# Mutating a nanobody against a sensory rhodopsin transducer

The nanobody covers a patch of strands, with neighbouring loops and a short helix, on the sensory rhodopsin transducer from Eubacteriales. This surface mixes aromatic and aliphatic side chains with charges of both signs.

Target: MLVKKKEVKMTYGSKVWIFPDAELPPEGVNSIPGHESIIITNVSDEDAYIKITLLYTDKEPVSDLEICVKARRVRCLRTNEEKDFGKYTAEFGEQYAIMLESNTPVVAQYGRAEPRTVAFYTTTGYSI

Starting nanobody: QVKLEESGGGSVQTGGSLRLTCAASGRTDSLPMMGWFRQAPGKEREFVSGIGRVFGTTGYADSVKGRFTISRDNAKNTVDLQMNSLKPEDTAIYYCAANDEGPLTYKSEEYDYWGQGTQVTVSS

Predicted complex (target, then binder):
Amino acid sequence: MLVKKKEVKMTYGSKVWIFPDAELPPEGVNSIPGHESIIITNVSDEDAYIKITLLYTDKEPVSDLEICVKARRVRCLRTNEEKDFGKYTAEFGEQYAIMLESNTPVVAQYGRAEPRTVAFYTTTGYSI
Amino acid sequence: QVKLEESGGGSVQTGGSLRLTCAASGRTDSLPMMGWFRQAPGKEREFVSGIGRVFGTTGYADSVKGRFTISRDNAKNTVDLQMNSLKPEDTAIYYCAANDEGPLTYKSEEYDYWGQGTQVTVSS
């Protein structure tokens, strides 16, 4: 006799993500162009709406960025692309931080290609 | 797919008010940003205001801050633009626009859906 169990609901990811060390790297000494990206994966069956806050060393935060990552999709945002960051694209060499607040849990990653030292790294930052 | 229909345009004297409404129909369940652009004769289409679906994130062009207020009713699939203290320079065709993924952007190229426009005329 098959016993039907309740489906176990798994919640993946977090609603808040903070990447405390963001910078669009200026040109370096090699031919590999630098870039900076935020990758957001939505493994749920609902669209994820995400408010992005940019925090700076010497000016007021920006928090009027809202994006959507569709259910079961991934979105890669480039911090220097207007299609991804609107009028708040990063300036070369500016130190800042990126905070994401989502209405449903997501998984996020920050990545930077640093041409001044030929370094590539990623981080999941802080999440809750 | 998605249709956007504007209403509420018309003529008003300087200092007057108008309220524009954009009604969305079709596949509207994933329109993260909706807003308004305007185009005066002989000028390029310019961003006026936009609003997000979930967080109520708003943006305004500098020329309208403090005078215009955008609001959104997700149950009715409408976005309203309350325009107060109107000036002759606000005379334009006003277009409703929406995009599928965000963010709010001032660039018209980044919006996927457009209404046909409604005329606003502000006389001296």

Every structure and binding verdict here comes from computation, not measurement. Residues are numbered sequentially along each chain, not by an antibody scheme. Each mutant is built from and compared with the template, the best design so far.

## 1. Arg53Phe + Gly102Thr

Q: How does the starting nanobody respond to Arg53Phe + Gly102Thr?

A: Predicted binding is greatly reduced. Originally, Arg53 in the CDR2 loop rests against target Tyr49, and the backbone of Gly102 in CDR3 hydrogen-bonds to target Arg75. The mutant cannot be placed reliably, so its contacts are unknown.

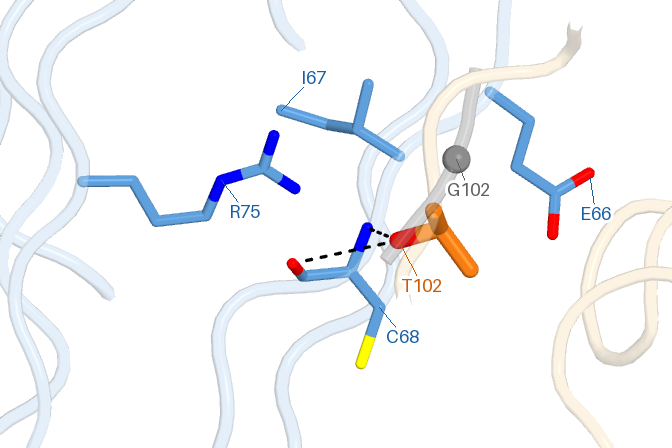
Gly102Thr near target Cys68 and Arg75, with the old residue gray, the new one orange and target residues blue. Only one of the repeated predictions is pictured each time, with dashes for its possible hydrogen bonds; some don't hold up in repeat predictions, and the text doesn't count them.

## 2. Glu101Leu + Gly102Ala

Q: What follows from Glu101Leu + Gly102Ala in CDR3?

A: A large predicted loss follows, with no dependable pose. Binder Glu101 pairs backbones with target Cys68 and forms a salt bridge with Arg75. Leucine lacks that charge, and alanine may restrict a loop conformation that glycine allows.

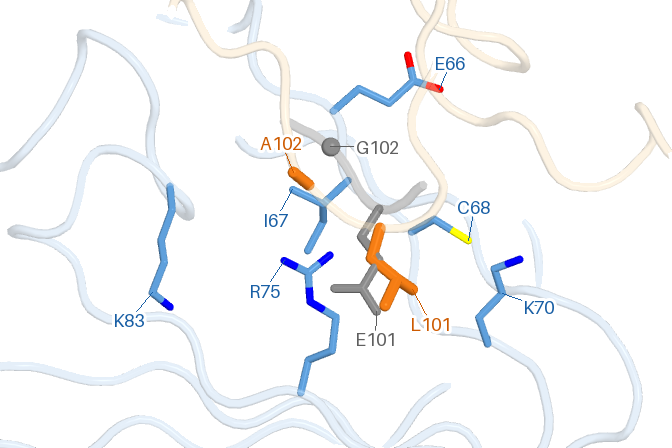
Glu101Leu + Gly102Ala near target Cys68, Lys70 and Arg75.

## 3. Arg53Trp + Phe55Asn

Q: How does Arg53Trp + Phe55Asn in CDR2 fare?

A: It comes out behind in the prediction. Trp53 keeps target Tyr49 and spreads across Glu66, Ile67 and Cys68. However, Phe55 covered target Tyr49, Ile50, Lys51 and Glu66, whereas small, polar Asn55 only grazes Glu66. That loss plausibly outweighs the added contact.

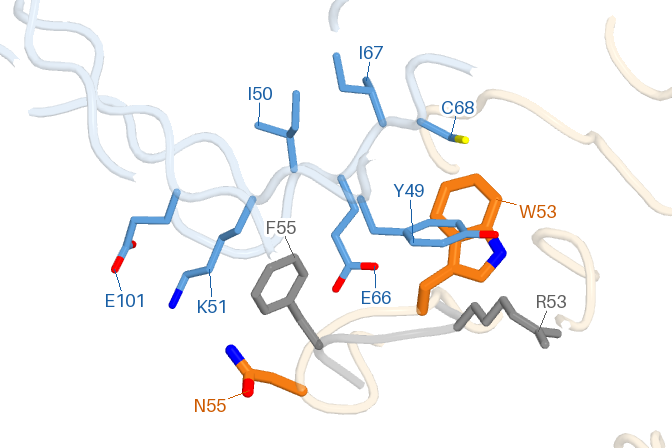
Arg53Trp + Phe55Asn near target Tyr49, Lys51 and Glu66.

## 4. Leu104Ile + Tyr106Arg

Q: What does Leu104Ile + Tyr106Arg do in CDR3?

A: It is predicted to be advantageous and becomes the template. Binder position 104 stays peripheral. Tyr106 lay against target Lys87, and Arg106 puts a like charge there, which does not explain the gain. Elsewhere, binder Met33 and Glu101 settle against target Glu66 and Arg75, respectively.

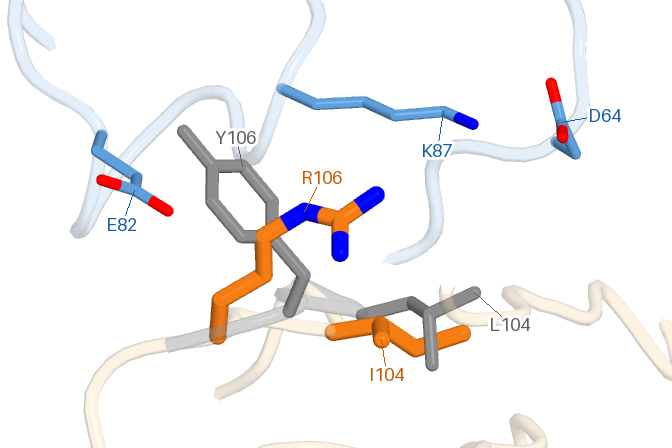
Leu104Ile + Tyr106Arg near target Asp64, Glu82 and Lys87.

## 5. Phe55Leu + Thr105Lys

Q: How does Phe55Leu + Thr105Lys compare with this template?

A: It falls far behind in the prediction. Leu55 retains target Lys51 and Glu66 but loses Tyr49 and Ile50, which the ring reached. In CDR3, Lys105 brings positive charge near target Arg75. Either change could hurt.

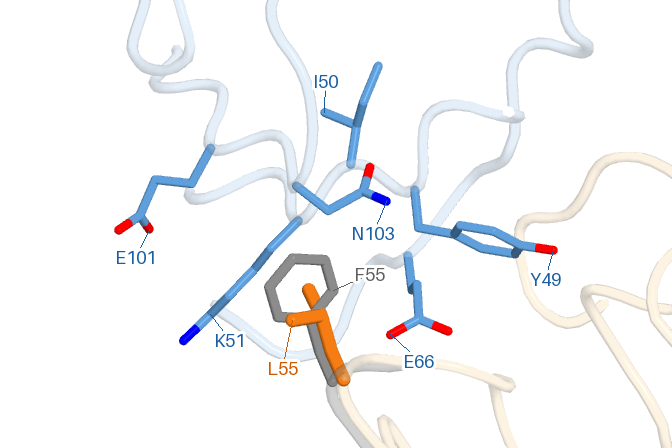
Phe55Leu near target Tyr49, Ile50, Lys51 and Glu66.

## 6. Val54Ala + Thr57Arg + Gly102Asp

Q: What is the effect of Val54Ala + Thr57Arg + Gly102Asp?

A: It is predicted to be severely damaging, and no trustworthy complex emerges. In the template, Val54 leans on target Tyr49 and Thr57 hydrogen-bonds to target Glu66. Both side chains change along with binder Gly102, so the cause is unresolved.

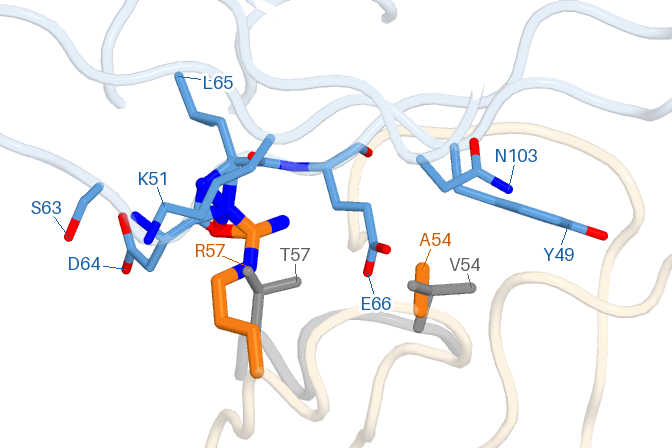
Val54Ala + Thr57Arg near target Tyr49, Asp64 and Glu66.

## 7. Asp100Glu + Gly102Tyr + Arg106Lys

Q: How does CDR3 take Asp100Glu + Gly102Tyr + Arg106Lys?

A: Predicted binding drops sharply, and the pose is uncertain. Two mutations preserve charge, while Tyr102 adds a bulky ring where the binder backbone met target Arg75. Glycine's replacement is the natural suspect, though it is not isolated.

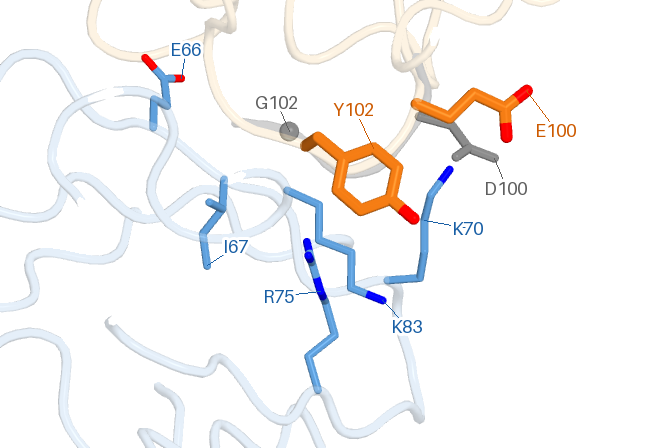
Asp100Glu + Gly102Tyr near target Lys70, Arg75 and Lys83.

## 8. Ile104Tyr + Glu110Tyr

Q: What happens with Ile104Tyr + Glu110Tyr in CDR3?

A: Predicted binding is essentially unchanged, and the template stays. Tyr104, like isoleucine, only skims the target, and Tyr110 takes over glutamate's contact with target Lys83. Both positions appear to have room for a ring.

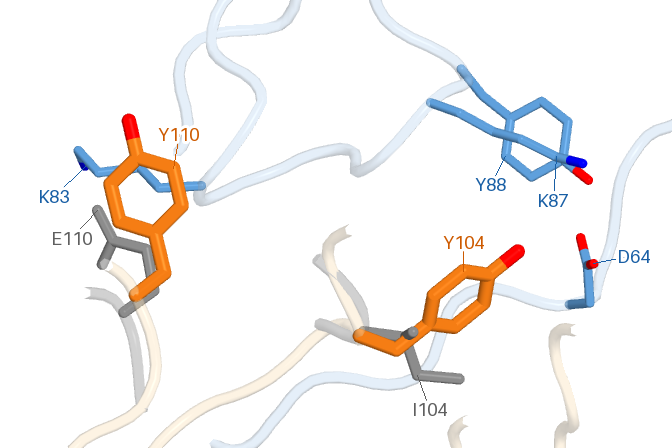
Ile104Tyr + Glu110Tyr near target Asp64, Lys83, Lys87 and Tyr88.

## 9. Pro32Glu + Pro103Phe

Q: Where does Pro32Glu + Pro103Phe leave the design?

A: Far behind in the prediction, with no reliable placement. Pro32 in CDR1 lay against target Tyr49 and Cys68, while Pro103 in CDR3 nestled among target Leu65, Ile67, Lys83, Asp84 and Phe85. A large ring may not fit that niche.

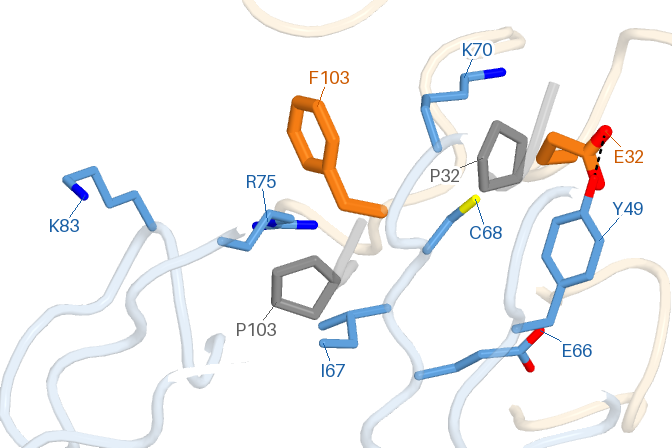
Pro32Glu + Pro103Phe near target Tyr49, Ile67, Cys68 and Lys83.

## 10. Gly52Arg + Gly56His + Thr58Lys

Q: What does Gly52Arg + Gly56His + Thr58Lys do in CDR2?

A: It brings a large predicted loss and an unresolved pose. The original residues only brushed target Glu66 or Asp64, so their contacts explain little. Replacing two glycines together might reshape the loop.

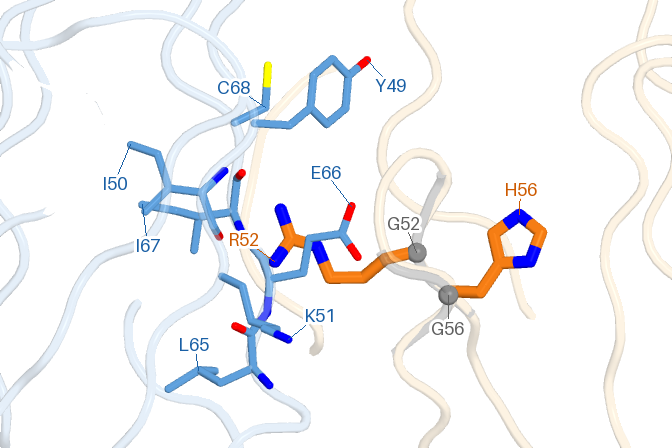
Gly52Arg + Gly56His, laid onto the template's pose, near target Tyr49, Lys51 and Glu66.

## 11. Met33Arg + Val54Leu + Pro103Tyr

Q: How does Met33Arg + Val54Leu + Pro103Tyr, spanning all three CDRs, fare?

A: Predicted binding is strongly reduced. Leu54 keeps target Tyr49, but Arg33 loses methionine's contact with target Glu66. Tyr103 leaves proline's niche to lie against target Arg75 and Lys83. Binder Glu101 also loses its backbone pairing and salt bridge, suggesting that CDR3 is displaced.

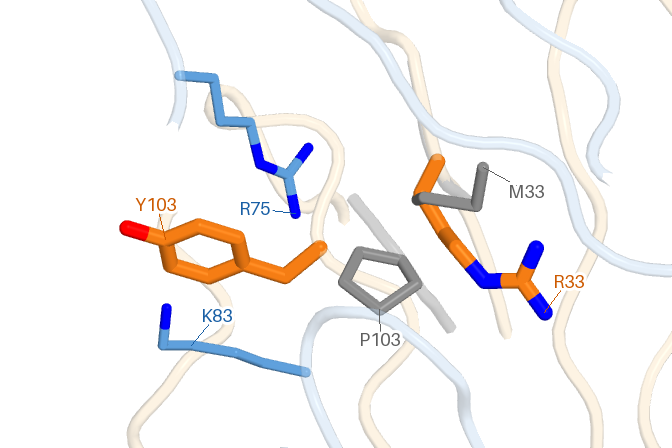
Met33Arg + Pro103Tyr with target Arg75 and Lys83, the old binder laid onto the new pose.

## 12. Gly52Tyr + Thr57Phe + Glu101Gln

Q: What comes of Gly52Tyr + Thr57Phe + Glu101Gln?

A: The combination is predicted to be damaging. Tyr52 gains contact with target Glu66, but hydrogen bonds to that residue from binder Thr57 and the Arg53 backbone disappear. Gln101 trades the salt bridge to target Arg75 for a hydrogen bond. The added rings apparently cannot repay these polar losses.

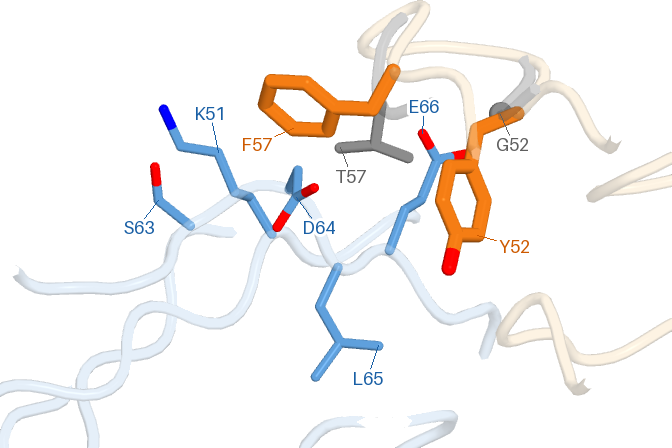
Gly52Tyr + Thr57Phe near target Lys51, Ser63, Asp64 and Glu66.

## 13. Asp29Ser + Glu110Asp

Q: What is the effect of Asp29Ser + Glu110Asp?

A: Predicted binding is improved, and both mutations enter the template. Ser29 in CDR1 makes no lasting contact here, and the shorter Asp110 still meets target Lys83. The benefit may be indirect: binder Thr105 now rests on target Glu82, and the Arg106 backbone hydrogen-bonds to it.

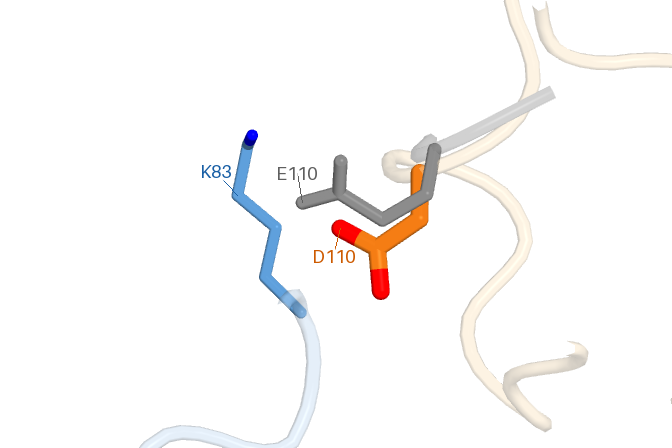
Glu110Asp beside target Lys83.

## 14. Gly52Glu + Asp100Ala + Gly102Ala

Q: How does Gly52Glu + Asp100Ala + Gly102Ala compare?

A: The predicted loss is large, and no credible pose remains. Binder Gly52 and Asp100 made only glancing contacts, whereas Gly102 bonded to target Arg75. Even a methyl group may be excessive there, and Glu52 might also repel target Glu66.

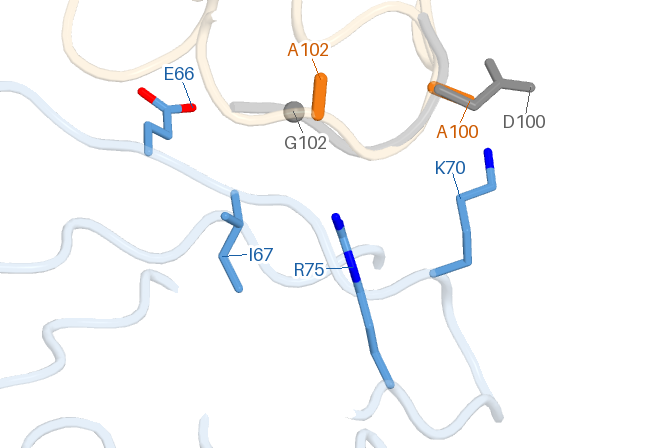
Asp100Ala + Gly102Ala near target Lys70 and Arg75.

## 15. Pro32Val + Arg106Lys + Asp110Met

Q: What follows from Pro32Val + Arg106Lys + Asp110Met?

A: The mutant comes out far behind in the prediction. Val32 and Met110 keep their predecessors' partners. Arg106, however, now has a salt bridge and backbone hydrogen bond to target Glu82 in the template, and Lys106 scarcely reaches it. Arginine's broad guanidinium group may matter beyond its charge.

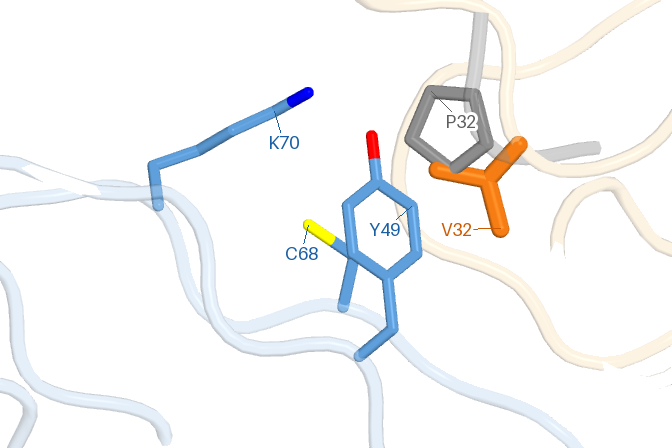
Pro32Val near target Tyr49, Cys68 and Lys70.

## 16. Phe55Leu + Asp100Pro

Q: What happens with Phe55Leu + Asp100Pro?

A: Predicted binding is much reduced. Leu55 again loses target Tyr49 and Ile50, while binder position 100 stays marginal. The repetition points toward the missing ring, although proline could also strain CDR3.

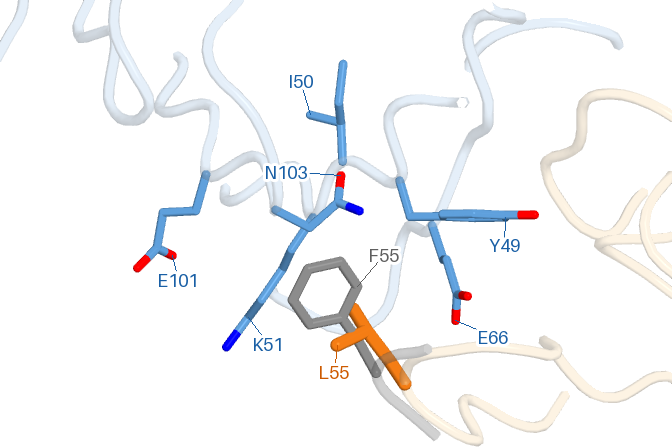
Phe55Leu beside target Tyr49, Ile50, Lys51 and Glu66.

## 17. Pro32Ala + Met33Ile + Asp100Glu

Q: How does Pro32Ala + Met33Ile + Asp100Glu fare?

A: It comes out ahead in the prediction and becomes the template. Ala32 loosens contact with target Tyr49 and Cys68, and Ile33 stays peripheral. Glu100, one methylene longer than aspartate, forms a salt bridge with target Lys70. This plausibly helps, even as binder Glu101 loses its bridge to target Arg75.

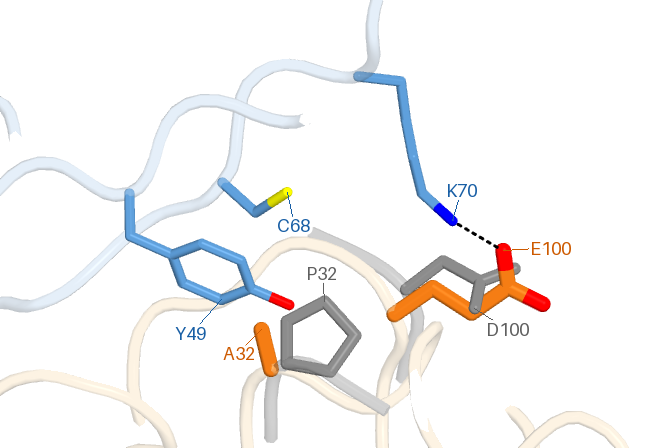
Pro32Ala + Asp100Glu near target Tyr49, Cys68 and Lys70.

## 18. Arg27Lys + Phe55Glu

Q: What does Arg27Lys + Phe55Glu do?

A: It is predicted to be highly damaging. Arg27 in CDR1 sat near the like-charged target Lys70, and Lys27 has no stable partner. Glu55 loses all of phenylalanine's contacts, probably because a carboxylate suits neither nonpolar packing nor the nearby target Glu66.

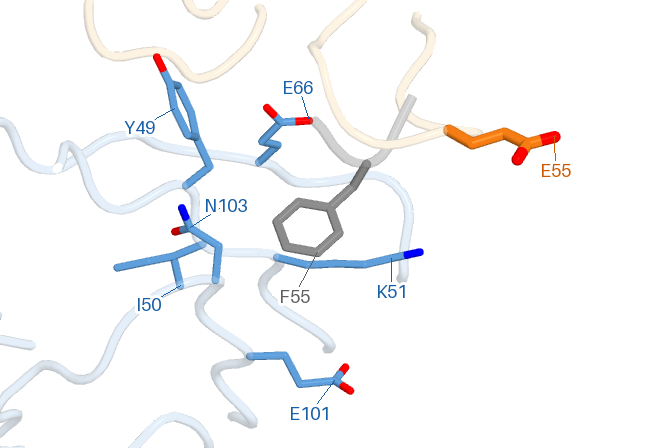
Phe55Glu near target Tyr49, Ile50, Lys51 and Glu66.

## The best design and what the target wants

Mutant 17 is the overall best, far ahead of the start in predicted binding. It carries Asp29Ser + Pro32Ala + Met33Ile + Asp100Glu + Leu104Ile + Tyr106Arg + Glu110Asp, and its interface is modelled with confidence.

Final nanobody: QVKLEESGGGSVQTGGSLRLTCAASGRTSSLAIMGWFRQAPGKEREFVSGIGRVFGTTGYADSVKGRFTISRDNAKNTVDLQMNSLKPEDTAIYYCAANEEGPITRKSEDYDYWGQGTQVTVSS

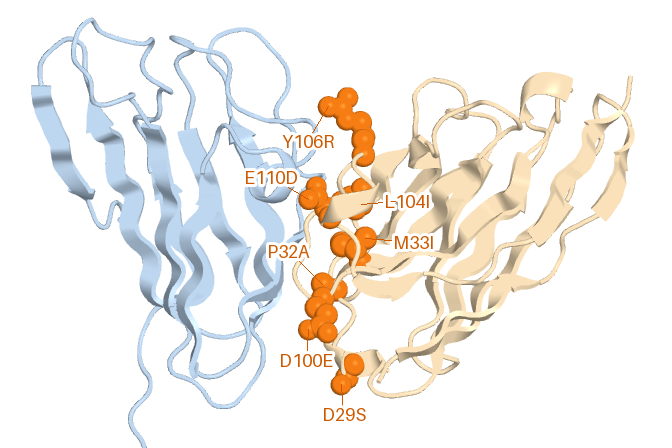
The final complex, with the target pale blue, the binder pale orange and side chains that differ from the start as orange spheres.

Because mutations always came in groups, preferences at single positions are inferences. In CDR2, the predictions favor aromatic Phe55 across target Tyr49, Ile50 and Lys51. They also favor small, polar Thr57, which joins the backbone of binder residues 53 to 56 in hydrogen-bonding to target Glu66.

In CDR3, they favor binder residue 101 pairing backbones with target Cys68, Gly102 beside target Arg75, and compact Pro103 against target Leu65, Ile67 and Phe85. Around this core, long charged side chains appear useful: Glu100 for target Lys70 and Arg106 for target Glu82. Binder positions 104 and 110 accept more variety.

The predictions argue against leucine or polar residues at binder position 55, aromatic bulk at 103 and lysine at 106. Above all, they favor keeping Gly102, since every mutant that replaces it loses a reliable pose.